The target is a zinc finger domain-containing protein from Eubacteriales.

Target sequence: MDQVVFCQSCGMPLESDDVKGTEKDGSKSECYCSYCYQNGGFTQDITMDEMIEINLNYLDEWNKGAEQKVTVEQAREQLRQFLPTLKRWQP

Starting antibody Fv, numbered sequentially along its heavy (H:) and light (L:) chains, with unprefixed residues belonging to the target: VH: QVQLVQSGAEVKKPGSSVKVSCKASGYDKTRYNIHWVRQAPGQGLEWIGYIRRKDGYTEYNQKFKDKATITADESTNTAYMELSSLRSEDTAVYYCARGGLAFDYWGQGTLVTVSS VL: DIQMTQSPSTLSASVGDRVTITCSASSSVRYLHWYQQKPGKAPKLLIYTFNKLQSGVPARFSGSGSGTEFTLTISSLQPDDFATYYCHQSNGGRHTFGQGTKVEVK

Modelled complex:
């Protein structure tokens, strides 16, 4: 029943208030992590393709526990499908 | 083409202030943060702070929060940094830089010299 | 804020040498970048996000590392590569540079 809530910018899990960003009034964001979002706006003005390449830096960690390891290009394609579903990257 | 053009060198007396400008062109002026970076003679780079162009939010290195004030004029696509209560230790080259993920474009630098 | 320490502070090398510069962080870094600076000029971005080569930068430059330890490598030093190099971390809208590594002629 419980769903993991993901940062709507980078896709990291929002598992505690410690990793949540801040809205303009200082309250915790329910949508974005602290690395991506502060005071009601994004900390970095980057493209979705740049965010995909950032996520690929963690591929080795993703592959350590997996029964089926993915290549960089397979992971890039999975991210090209996933990131457009996040609010930041939608029109 | 992307350009950041800074105002010219300044010679100032202790206790005065200076305002350095950084005019940006060649990209979407509402989308990129402008950062300020200092380099004292013979020293390394120090991040001062940035302004988020979309909404005017500023963030500062704690070291500079009582020294520097960063502003922007969106109609002229120009960011400013004012340094107050100048001391000889404030003598440095001050750079502006465009801040997407990393600092990919830099201004040419503005030398501020503070001497009695 | 995260402290960034570069090693060595100065490095003497000859054309053709493999040059390695390290950058150590006081805690885990979200993003790590490398810049080259020549006297009287603004810094130039070489590597962004740990290991991504900026457009127009020669392939002899590479970045590696994760967590708190990072390396810039020049596989075969060229005359144009004598310069000062800086690492830069960015984390949630806050930024820190390493103190720099000067690469000079042996």
């Amino acid at each position: 029943m419980d769903q993991v809530v993901f940062c709507q910018s980078c896709g990291m899990p929002l598992e505690s208030d410690d990793v949540k960003g801040t809205e303009k009034d200082g309250s915790k964001s329910e949508c974005y992590c602290s690395y991506c979002y502060q005071n009601g706006g994004f900390t970095q003005d980057i493209t979705m393709d740049e965010m995909i390449e950032i996520n690929l830096n963690y591929l080795d960690e993703w592959n350590k526990g997996a029964e089926q390891k993915v290549t960089v290009e397979q992971a890039r394609e999975q991210l090209r499908q996933f990131l457009p579903t996040l609010k930041r990257w939608q029109p | 083409q992307v350009q950041l053009v800074q105002s010219g060198a300044e010679v100032k007396k202790p206790g005065s202030s200076v305002k350095v400008s950084c005019k940006a062109s060649g990209y979407d002026k509402t989308r990129y943060n402008i950062h300020w970076v200092r380099q004292a003679p013979g020293q390394g780079l120090e991040w001062i702070g940035y302004i988020r162009r979309k909404d005017g939010y500023t963030e500062y290195n704690q070291k500079f929060k009582d020294k520097a004030t960063i502003t922007a004029d969106e109609s002229t696509n120009t960011a400013y940094m004012e340094l107050s209560s100048l001391r000889s230790e404030d003598t440095a080259v001050y750079y502006c830089a465009r801040g997407g993920l990393a600092f990919d474009y830099w201004g040419q630098g503005t030398l501020v010299t503070v001497s009695s | 804020d995260i402290q960034m320490t570069q090693s060595p502070s100065t490095l003497s090398a000859s054309v053709g040498d493999r040059v390695t510069i390290t950058c150590s962080a006081s805690s885990s870094v979200r993003y790590l970048h490398w810049y080259q600076q020549k006297p009287g000029k603004a810094p130039k971005l070489l590597i962004y996000t740990f290991n991504k080569l900026q457009s127009g930068v020669p392939a002899r430059f590479s970045g590696s590392g994760s967590g708190t330890e990072f390396t810039l490598t020049i596989s075969s030093l060229q005359p144009d590569d004598f310069a000062t190099y800086y690492c830069h971390q960015s984390n949630g809208g806050r930024h820190t540079f390493g103190q720099g590594t000067k690469v000079e002629v042996k």

All structures and binding outcomes here are computational estimates, and none has been measured.

## Mutant 1: H:Arg52

Tryptophan in place of H:Arg52, in CDR-H2, is expected to hurt badly. The arginine rests on Gly41 and hydrogen-bonds to the backbone of Gln38, Asn39 and Gly41. A rigid indole probably cannot serve that loop as arginine's fan of hydrogen-bond donors does, and the mutant has no reliable docked pose. The starting design remains the baseline.

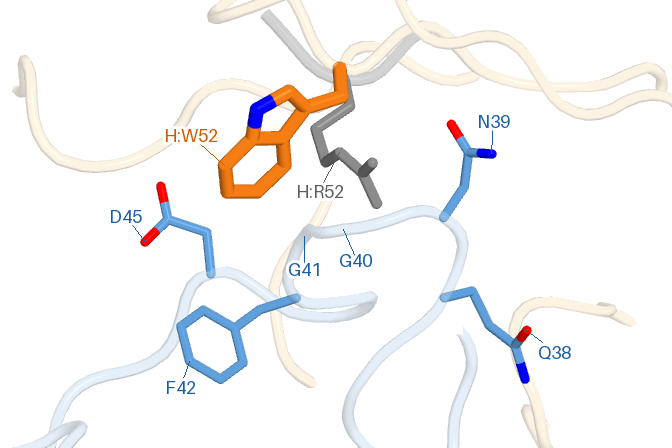
Tryptophan in place of H:Arg52, overlaid on the baseline pose near Gln38, Asn39 and Gly41, with the old side chain gray, the new one orange and target residues blue. The close-ups each come from a single predicted structure, whose polar contacts are dashed; the text follows the consensus of the predictions, so the two can differ.

## Mutant 2: H:Tyr32 and H:Gly100

Histidine in place of H:Tyr32 (CDR-H1) and leucine in place of H:Gly100 (CDR-H3) make a poorer predicted binder. Both original residues graze Asp45, and the glycine also brushes Gln44 and Ile46. Leucine might crowd this stretch, but the mutant's placement is uncertain and neither mutation can be singled out.

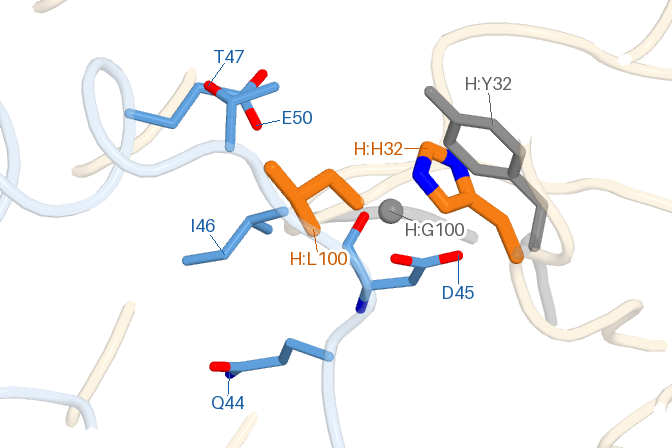
Histidine in place of H:Tyr32 and leucine in place of H:Gly100, overlaid on the baseline pose near Gln44, Asp45 and Ile46.

## Mutant 3: L:Thr49 and L:Lys52

With proline in place of L:Thr49 and leucine in place of L:Lys52, the antibody is predicted to bind more weakly. In the baseline, both CDR-L2 residues hydrogen-bond to Asn57, the threonine through its backbone, and the lysine also lies against Glu53. No dependable pose emerges. Proline restricts the backbone and leucine lacks a polar tip, so either could be responsible.

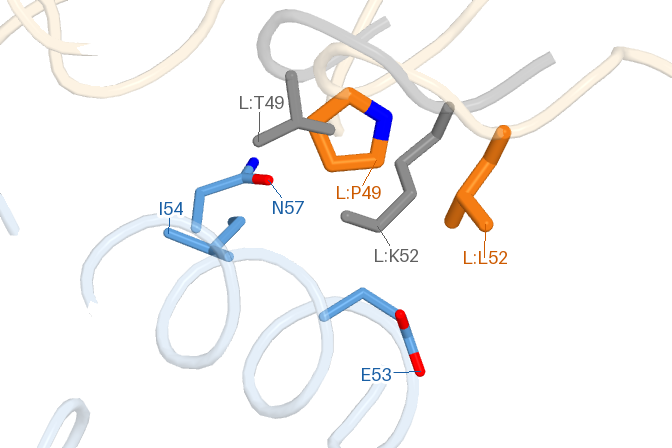
Proline in place of L:Thr49 and leucine in place of L:Lys52, with Glu53, Ile54 and Asn57.

## Mutant 4: L:Arg30 and L:Asn51

Leucine in place of L:Arg30 (CDR-L1) plus tryptophan in place of L:Asn51 (CDR-L2) is far inferior by the score. The arginine leans on Tyr35, while the asparagine only skims Asn57. Hydrophobic replacements may suit these spots poorly, but without a trustworthy pose the cause stays open.

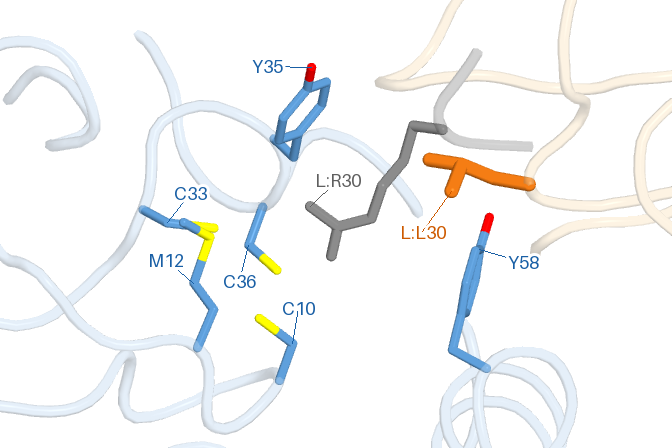
Leucine in place of L:Arg30, with Cys10, Met12, Tyr35 and Tyr58.

## Mutant 5: L:Gly93

Serine in place of L:Gly93, in CDR-L3, is expected to help. Glycine hardly reaches Thr43, whereas serine packs against it, and H:Arg52 adds a hydrogen bond to the Phe42 backbone. A small side chain plausibly fills a gap without crowding its neighbors. This mutant becomes the baseline.

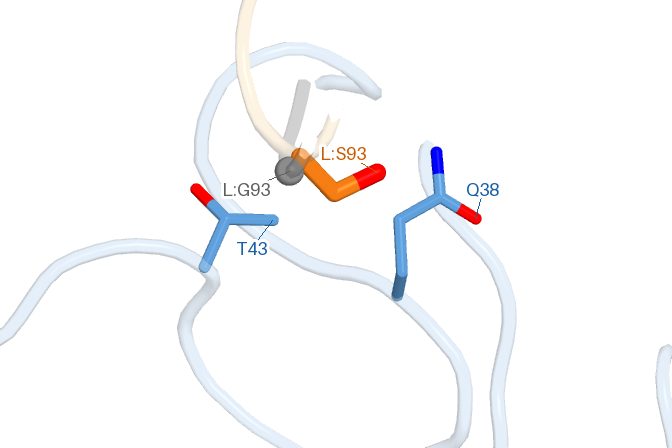
Serine in place of L:Gly93, with Gln38 and Thr43.

## Mutant 6: H:Asp55 and L:Thr49

Arginine in place of H:Asp55 (CDR-H2) and isoleucine in place of L:Thr49 give a much poorer predicted binder. The aspartate sits at the fringe of Lys24 and Asn39, and the threonine hydrogen-bonds to Asn57. The mutant cannot be placed with confidence. Reversing a charge near Lys24 and removing a hydroxyl near Asn57 are both plausible costs.

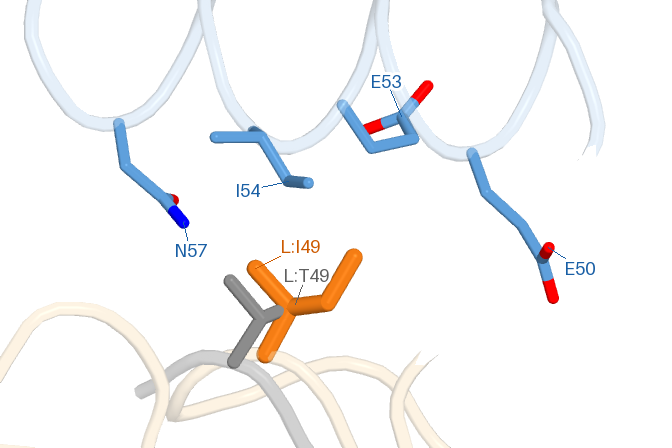
Isoleucine in place of L:Thr49, with Glu53, Ile54 and Asn57.

## Mutant 7: L:Arg30

With histidine in place of L:Arg30, the design is predicted to bind more weakly. Histidine still touches Tyr35, and its backbone gains a hydrogen bond to Tyr58. Despite other small additions, L:Ser93 loses its packing on Thr43 and H:Arg52 its bond to Phe42. Those losses may outweigh the gains.

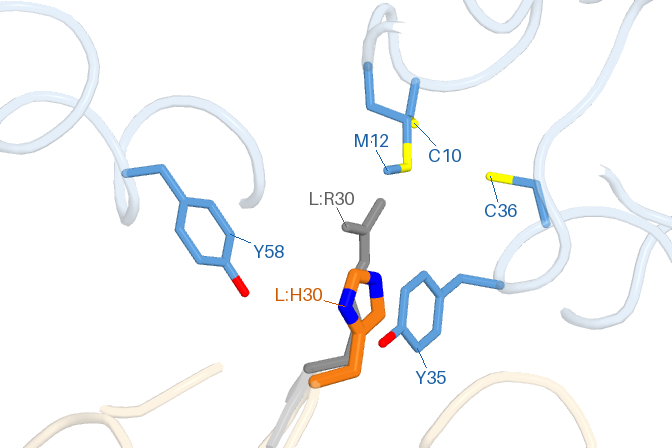
Histidine in place of L:Arg30, with Tyr35 and Tyr58.

## Mutant 8: H:Tyr32 and H:Asn33

Lysine in place of H:Tyr32 and isoleucine in place of H:Asn33, both in CDR-H1, make a better predicted binder. Each position keeps its backbone hydrogen bond to Asp45. Isoleucine gives up asparagine's bond to the Thr43 backbone and instead packs along Thr43, Gln44 and Asp45. Nearby, H:Arg31 gains packing on Asp45 and a salt bridge to Glu50, though L:Ser93 slips off Thr43.

Broad packing may be worth more here than the polar bond it replaces, but this comparison cannot divide the credit between the mutations. Both enter the baseline.

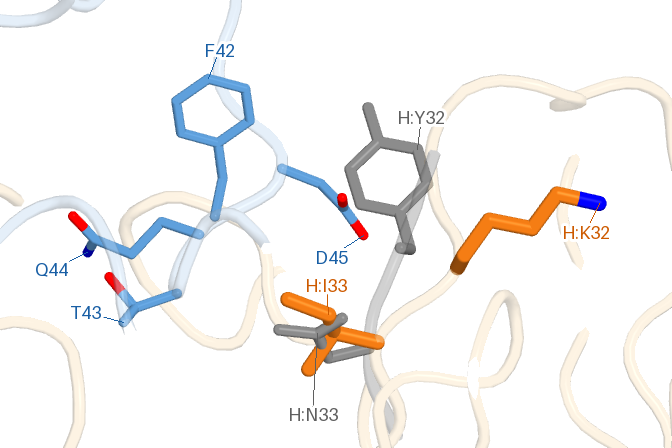
Lysine in place of H:Tyr32 and isoleucine in place of H:Asn33, with Thr43, Gln44 and Asp45.

## Mutant 9: H:Tyr50

With phenylalanine in place of H:Tyr50, in CDR-H2, the antibody is predicted to bind more tightly. Tyrosine only grazes Thr43, while phenylalanine settles against it. L:Ser93 returns to Thr43, the L:Gly92 backbone hydrogen-bonds to that same threonine, and H:Gly99 forms a backbone-to-backbone bond with Asp45. Removing the hydroxyl seems to let the target loop seat more closely. The mutation joins the baseline.

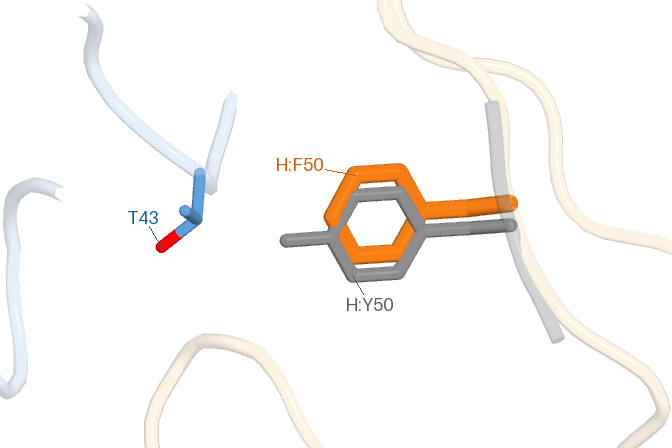
Phenylalanine in place of H:Tyr50, with Thr43.

## Mutant 10: L:Asn91

Histidine in place of L:Asn91, in CDR-L3, is far inferior by the score. Either side chain packs against Tyr35, but the backbone bond from L:Gly92 moves from Thr43 to Gln44, and H:Gly99 loses its bond to Asp45. The larger ring may nudge the target loop out of register.

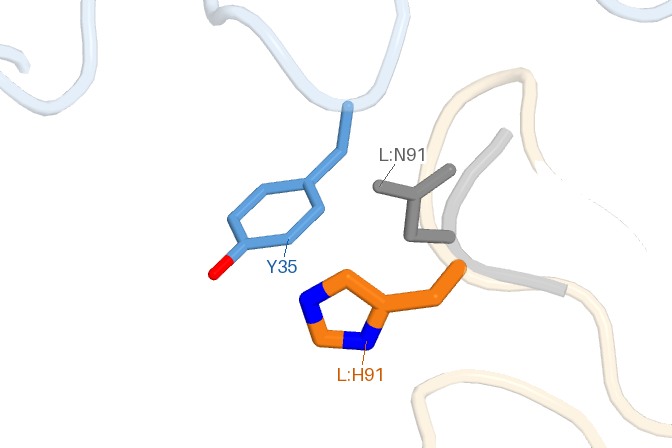
Histidine in place of L:Asn91, with Tyr35.

## Mutant 11: H:Lys32 and H:Gly100

Tyrosine in place of H:Lys32, together with arginine in place of H:Gly100, is expected to hurt. Position 32 keeps its backbone bond to Asp45. The arginine reaches much further than glycine, packing on Asp45, Ile46 and Glu50, forming a salt bridge with Glu50 and pairing backbones with Asp45.

However, H:Arg31 and H:Gly99 lose their contacts with Asp45, and H:Phe50 leaves Thr43. An attractive new salt bridge may not repay what is displaced, although the restored tyrosine could also contribute.

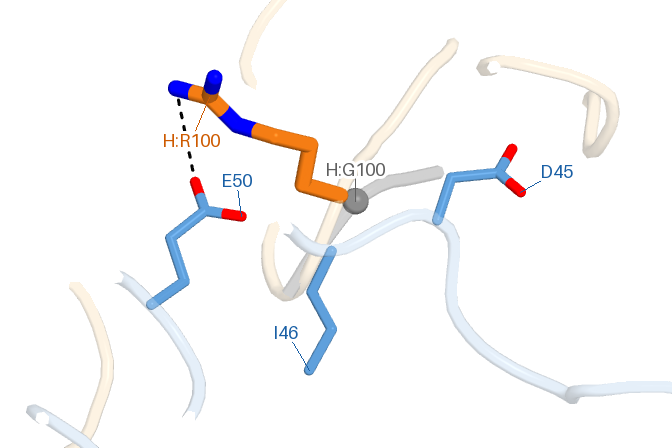
Arginine in place of H:Gly100, with Asp45, Ile46 and Glu50.

## Mutant 12: H:Ile33

Serine in place of H:Ile33 makes a much poorer predicted binder. Where isoleucine spans Thr43 to Asp45, serine merely brushes Asp45. H:Arg31 and H:Lys32 lose contacts with Asp45, and H:Phe50 with Thr43, while the light chain gains contacts with Gln44. Isoleucine's nonpolar bulk probably holds the loop where its neighbors can reach it.

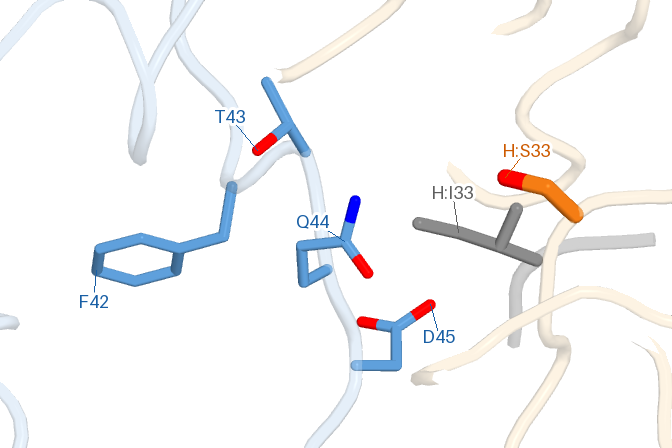
Serine in place of H:Ile33, with Thr43, Gln44 and Asp45.

## Mutant 13: L:Arg30 and L:Ser93

With tyrosine in place of L:Arg30 and isoleucine in place of L:Ser93, the design is predicted to bind far more weakly. Tyrosine keeps the Tyr35 contact, and isoleucine extends beyond Thr43 to Tyr35 and Gln38. Meanwhile, H:Phe50 loses Thr43, and H:Arg31 and H:Gly99 lose their holds on Asp45. Added light-chain bulk may lever the target away from the heavy chain, though neither mutation is isolated.

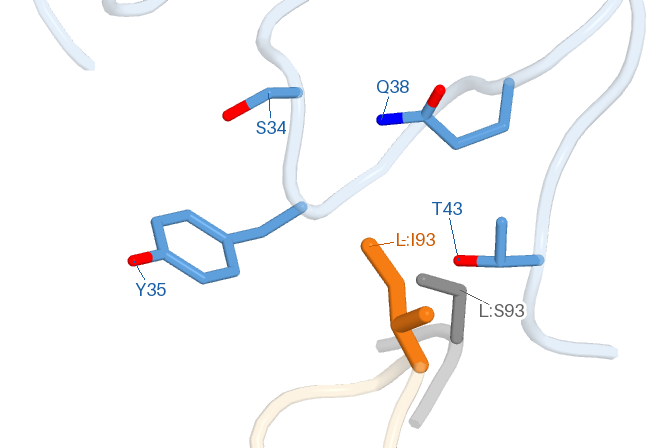
Isoleucine in place of L:Ser93, with Tyr35, Gln38 and Thr43.

## Mutant 14: L:Gly92

Serine in place of L:Gly92, in CDR-L3, is expected to hurt greatly. Serine hydrogen-bonds to the Ser34 backbone and touches Tyr35, but its own backbone bonds to Gln44 instead of Thr43. L:Asn91 loses Tyr35, H:Phe50 loses Thr43, and the bond between H:Gly99 and Asp45 disappears. Unlike position 93 next door, this spot apparently cannot take even a small side chain without shifting the interface.

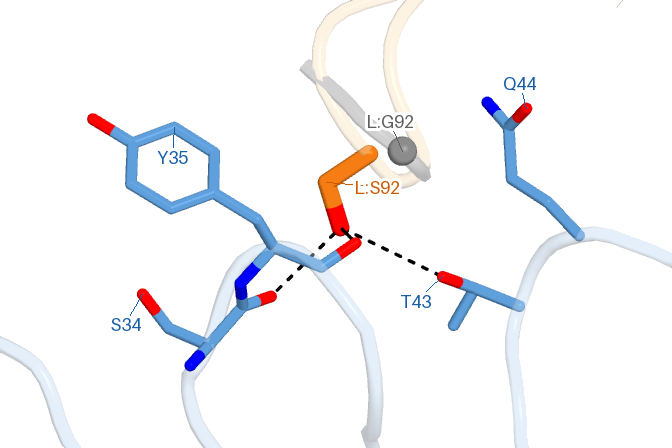
Serine in place of L:Gly92, with Ser34, Tyr35, Thr43 and Gln44.

## Mutant 15: H:Tyr57 and L:Gly92

Threonine in place of both H:Tyr57 (CDR-H2) and L:Gly92 is far inferior by the score. The tyrosine covers Gln38 and Asn39, but its replacement reaches only Asn39. L:Thr92 gives up the backbone bond to Thr43 and makes just glancing contacts. H:Ile33 and H:Phe50 also come off Thr43, and H:Arg52 loses its bond to Gly41. Crowding at position 92 would fit the serine result, although losing the aromatic ring may matter too.

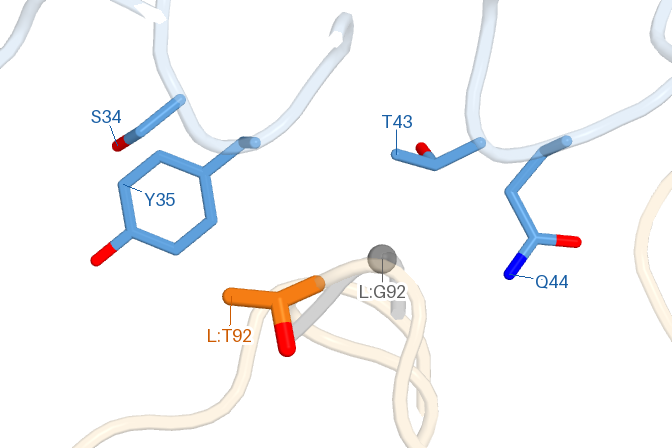
Threonine in place of L:Gly92, with Ser34, Tyr35, Thr43 and Gln44.

## Mutant 16: H:Phe50 and H:Gly100

Aspartate in place of H:Phe50 and serine in place of H:Gly100 yield a much poorer predicted binder. Serine gains packing on Ile46 and a hydrogen bond to Glu50, but aspartate finds no lasting contact. Hydrogen bonds from H:Gly99, L:Thr49 and L:Gly92 to the target are also lost. Trading the ring beside Thr43 for a short, charged group is a plausible cause, though the serine's share is unknown.

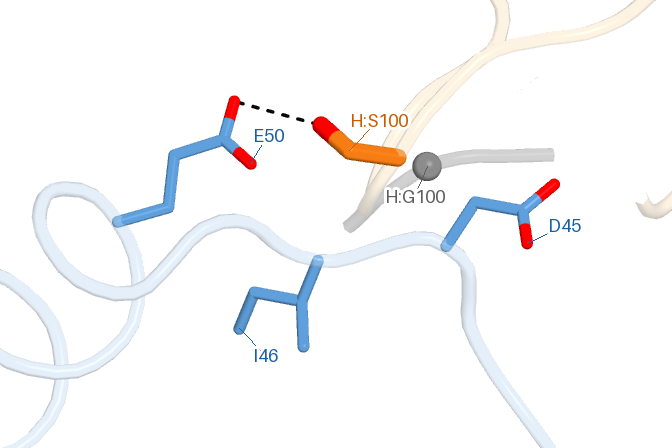
Serine in place of H:Gly100, with Asp45, Ile46 and Glu50.

## Mutant 17: H:Ile33

With leucine in place of H:Ile33, the antibody is predicted to bind far more weakly. Leucine touches the same stretch from Thr43 to Asp45 and keeps the backbone bond. H:Gly99 loses its bond to Asp45, while L:Lys52 gains one to Asn57. These contacts hardly explain so large a drop, but isoleucine's branching close to the backbone may matter for the fit.

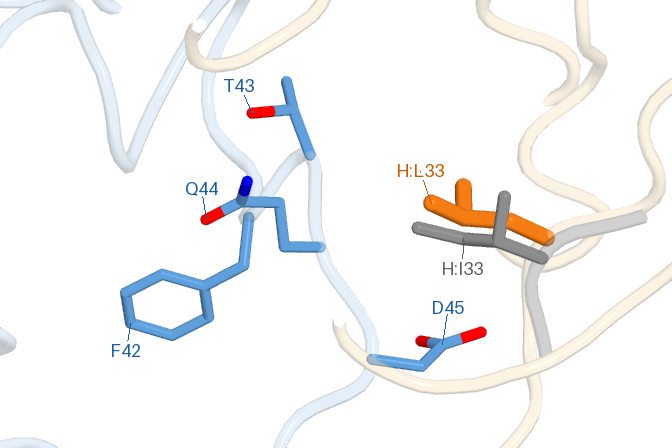
Leucine in place of H:Ile33, with Thr43, Gln44 and Asp45.

## Mutant 18: H:Leu101 and L:Arg30

Tyrosine in place of H:Leu101 (CDR-H3), paired with valine in place of L:Arg30, is expected to hurt. Tyrosine keeps leucine's contacts with Ile46 and Ile54 and adds Gln44, while valine still meets Tyr35. L:Thr49 gains Ile54, but L:Tyr31 loses it, L:Phe50 leaves Asn57, and H:Gly99 loses its Asp45 bond. The ring may be too large for this hydrophobic patch, or the cost may lie in losing the arginine.

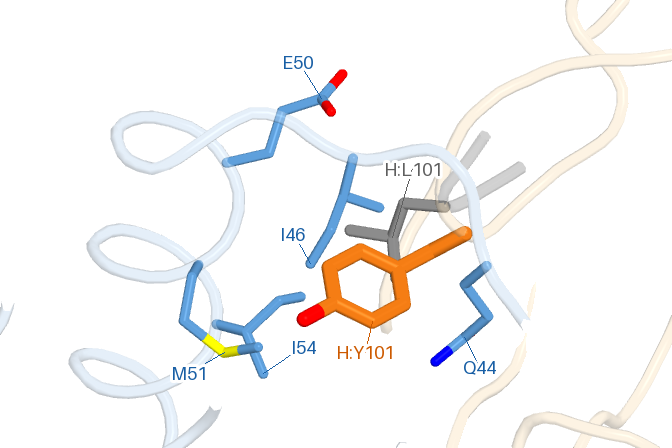
Tyrosine in place of H:Leu101, with Gln44, Ile46 and Ile54.

## The resulting design

The best design overall is mutant 9, a far better predicted binder than the start. It carries L:Ser93, H:Lys32, H:Ile33 and H:Phe50, and its interface is modelled with confidence.

Final sequence: VH: QVQLVQSGAEVKKPGSSVKVSCKASGYDKTRKIIHWVRQAPGQGLEWIGFIRRKDGYTEYNQKFKDKATITADESTNTAYMELSSLRSEDTAVYYCARGGLAFDYWGQGTLVTVSS VL: DIQMTQSPSTLSASVGDRVTITCSASSSVRYLHWYQQKPGKAPKLLIYTFNKLQSGVPARFSGSGSGTEFTLTISSLQPDDFATYYCHQSNGSRHTFGQGTKVEVK

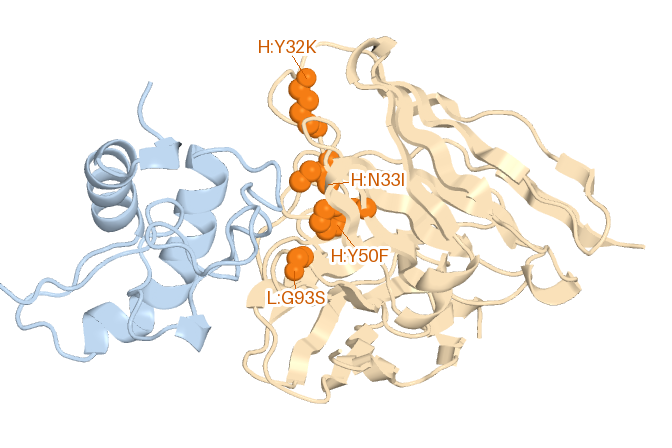
The whole final complex, with the target pale blue, the antibody pale orange and side chains that differ from the start as orange spheres.

## What this target wants

The predictions favor a close fit around Thr43, Gln44 and Asp45. That means a branched, nonpolar isoleucine at H:33, a ring without a hydroxyl at H:50 and a small serine at L:93. Backbone hydrogen bonds from H:Lys32, H:Ile33, H:Gly99 and L:Gly92 complete the grip.

Around that center, they favor keeping H:Arg52 as a donor to the target backbone between Gln38 and Phe42, with L:Arg30 and the compact L:Asn91 against Tyr35. The best model also has aromatic H:Tyr57 over Gln38 and Asn39, aliphatic H:Leu101 on Ile46 and Ile54, and polar L:Thr49 and L:Lys52 at Asn57 and Glu53. Evidence for these last four is weaker, because they change only in paired mutations.

The predictions disfavor serine or leucine at H:33 and added side chains at L:Gly92. Less conclusively, they also argue against replacing H:Gly100, placing an acid at H:50 or adding bulk at L:93. New contacts elsewhere repeatedly fail to make up for a loosened hold on Thr43 and Asp45.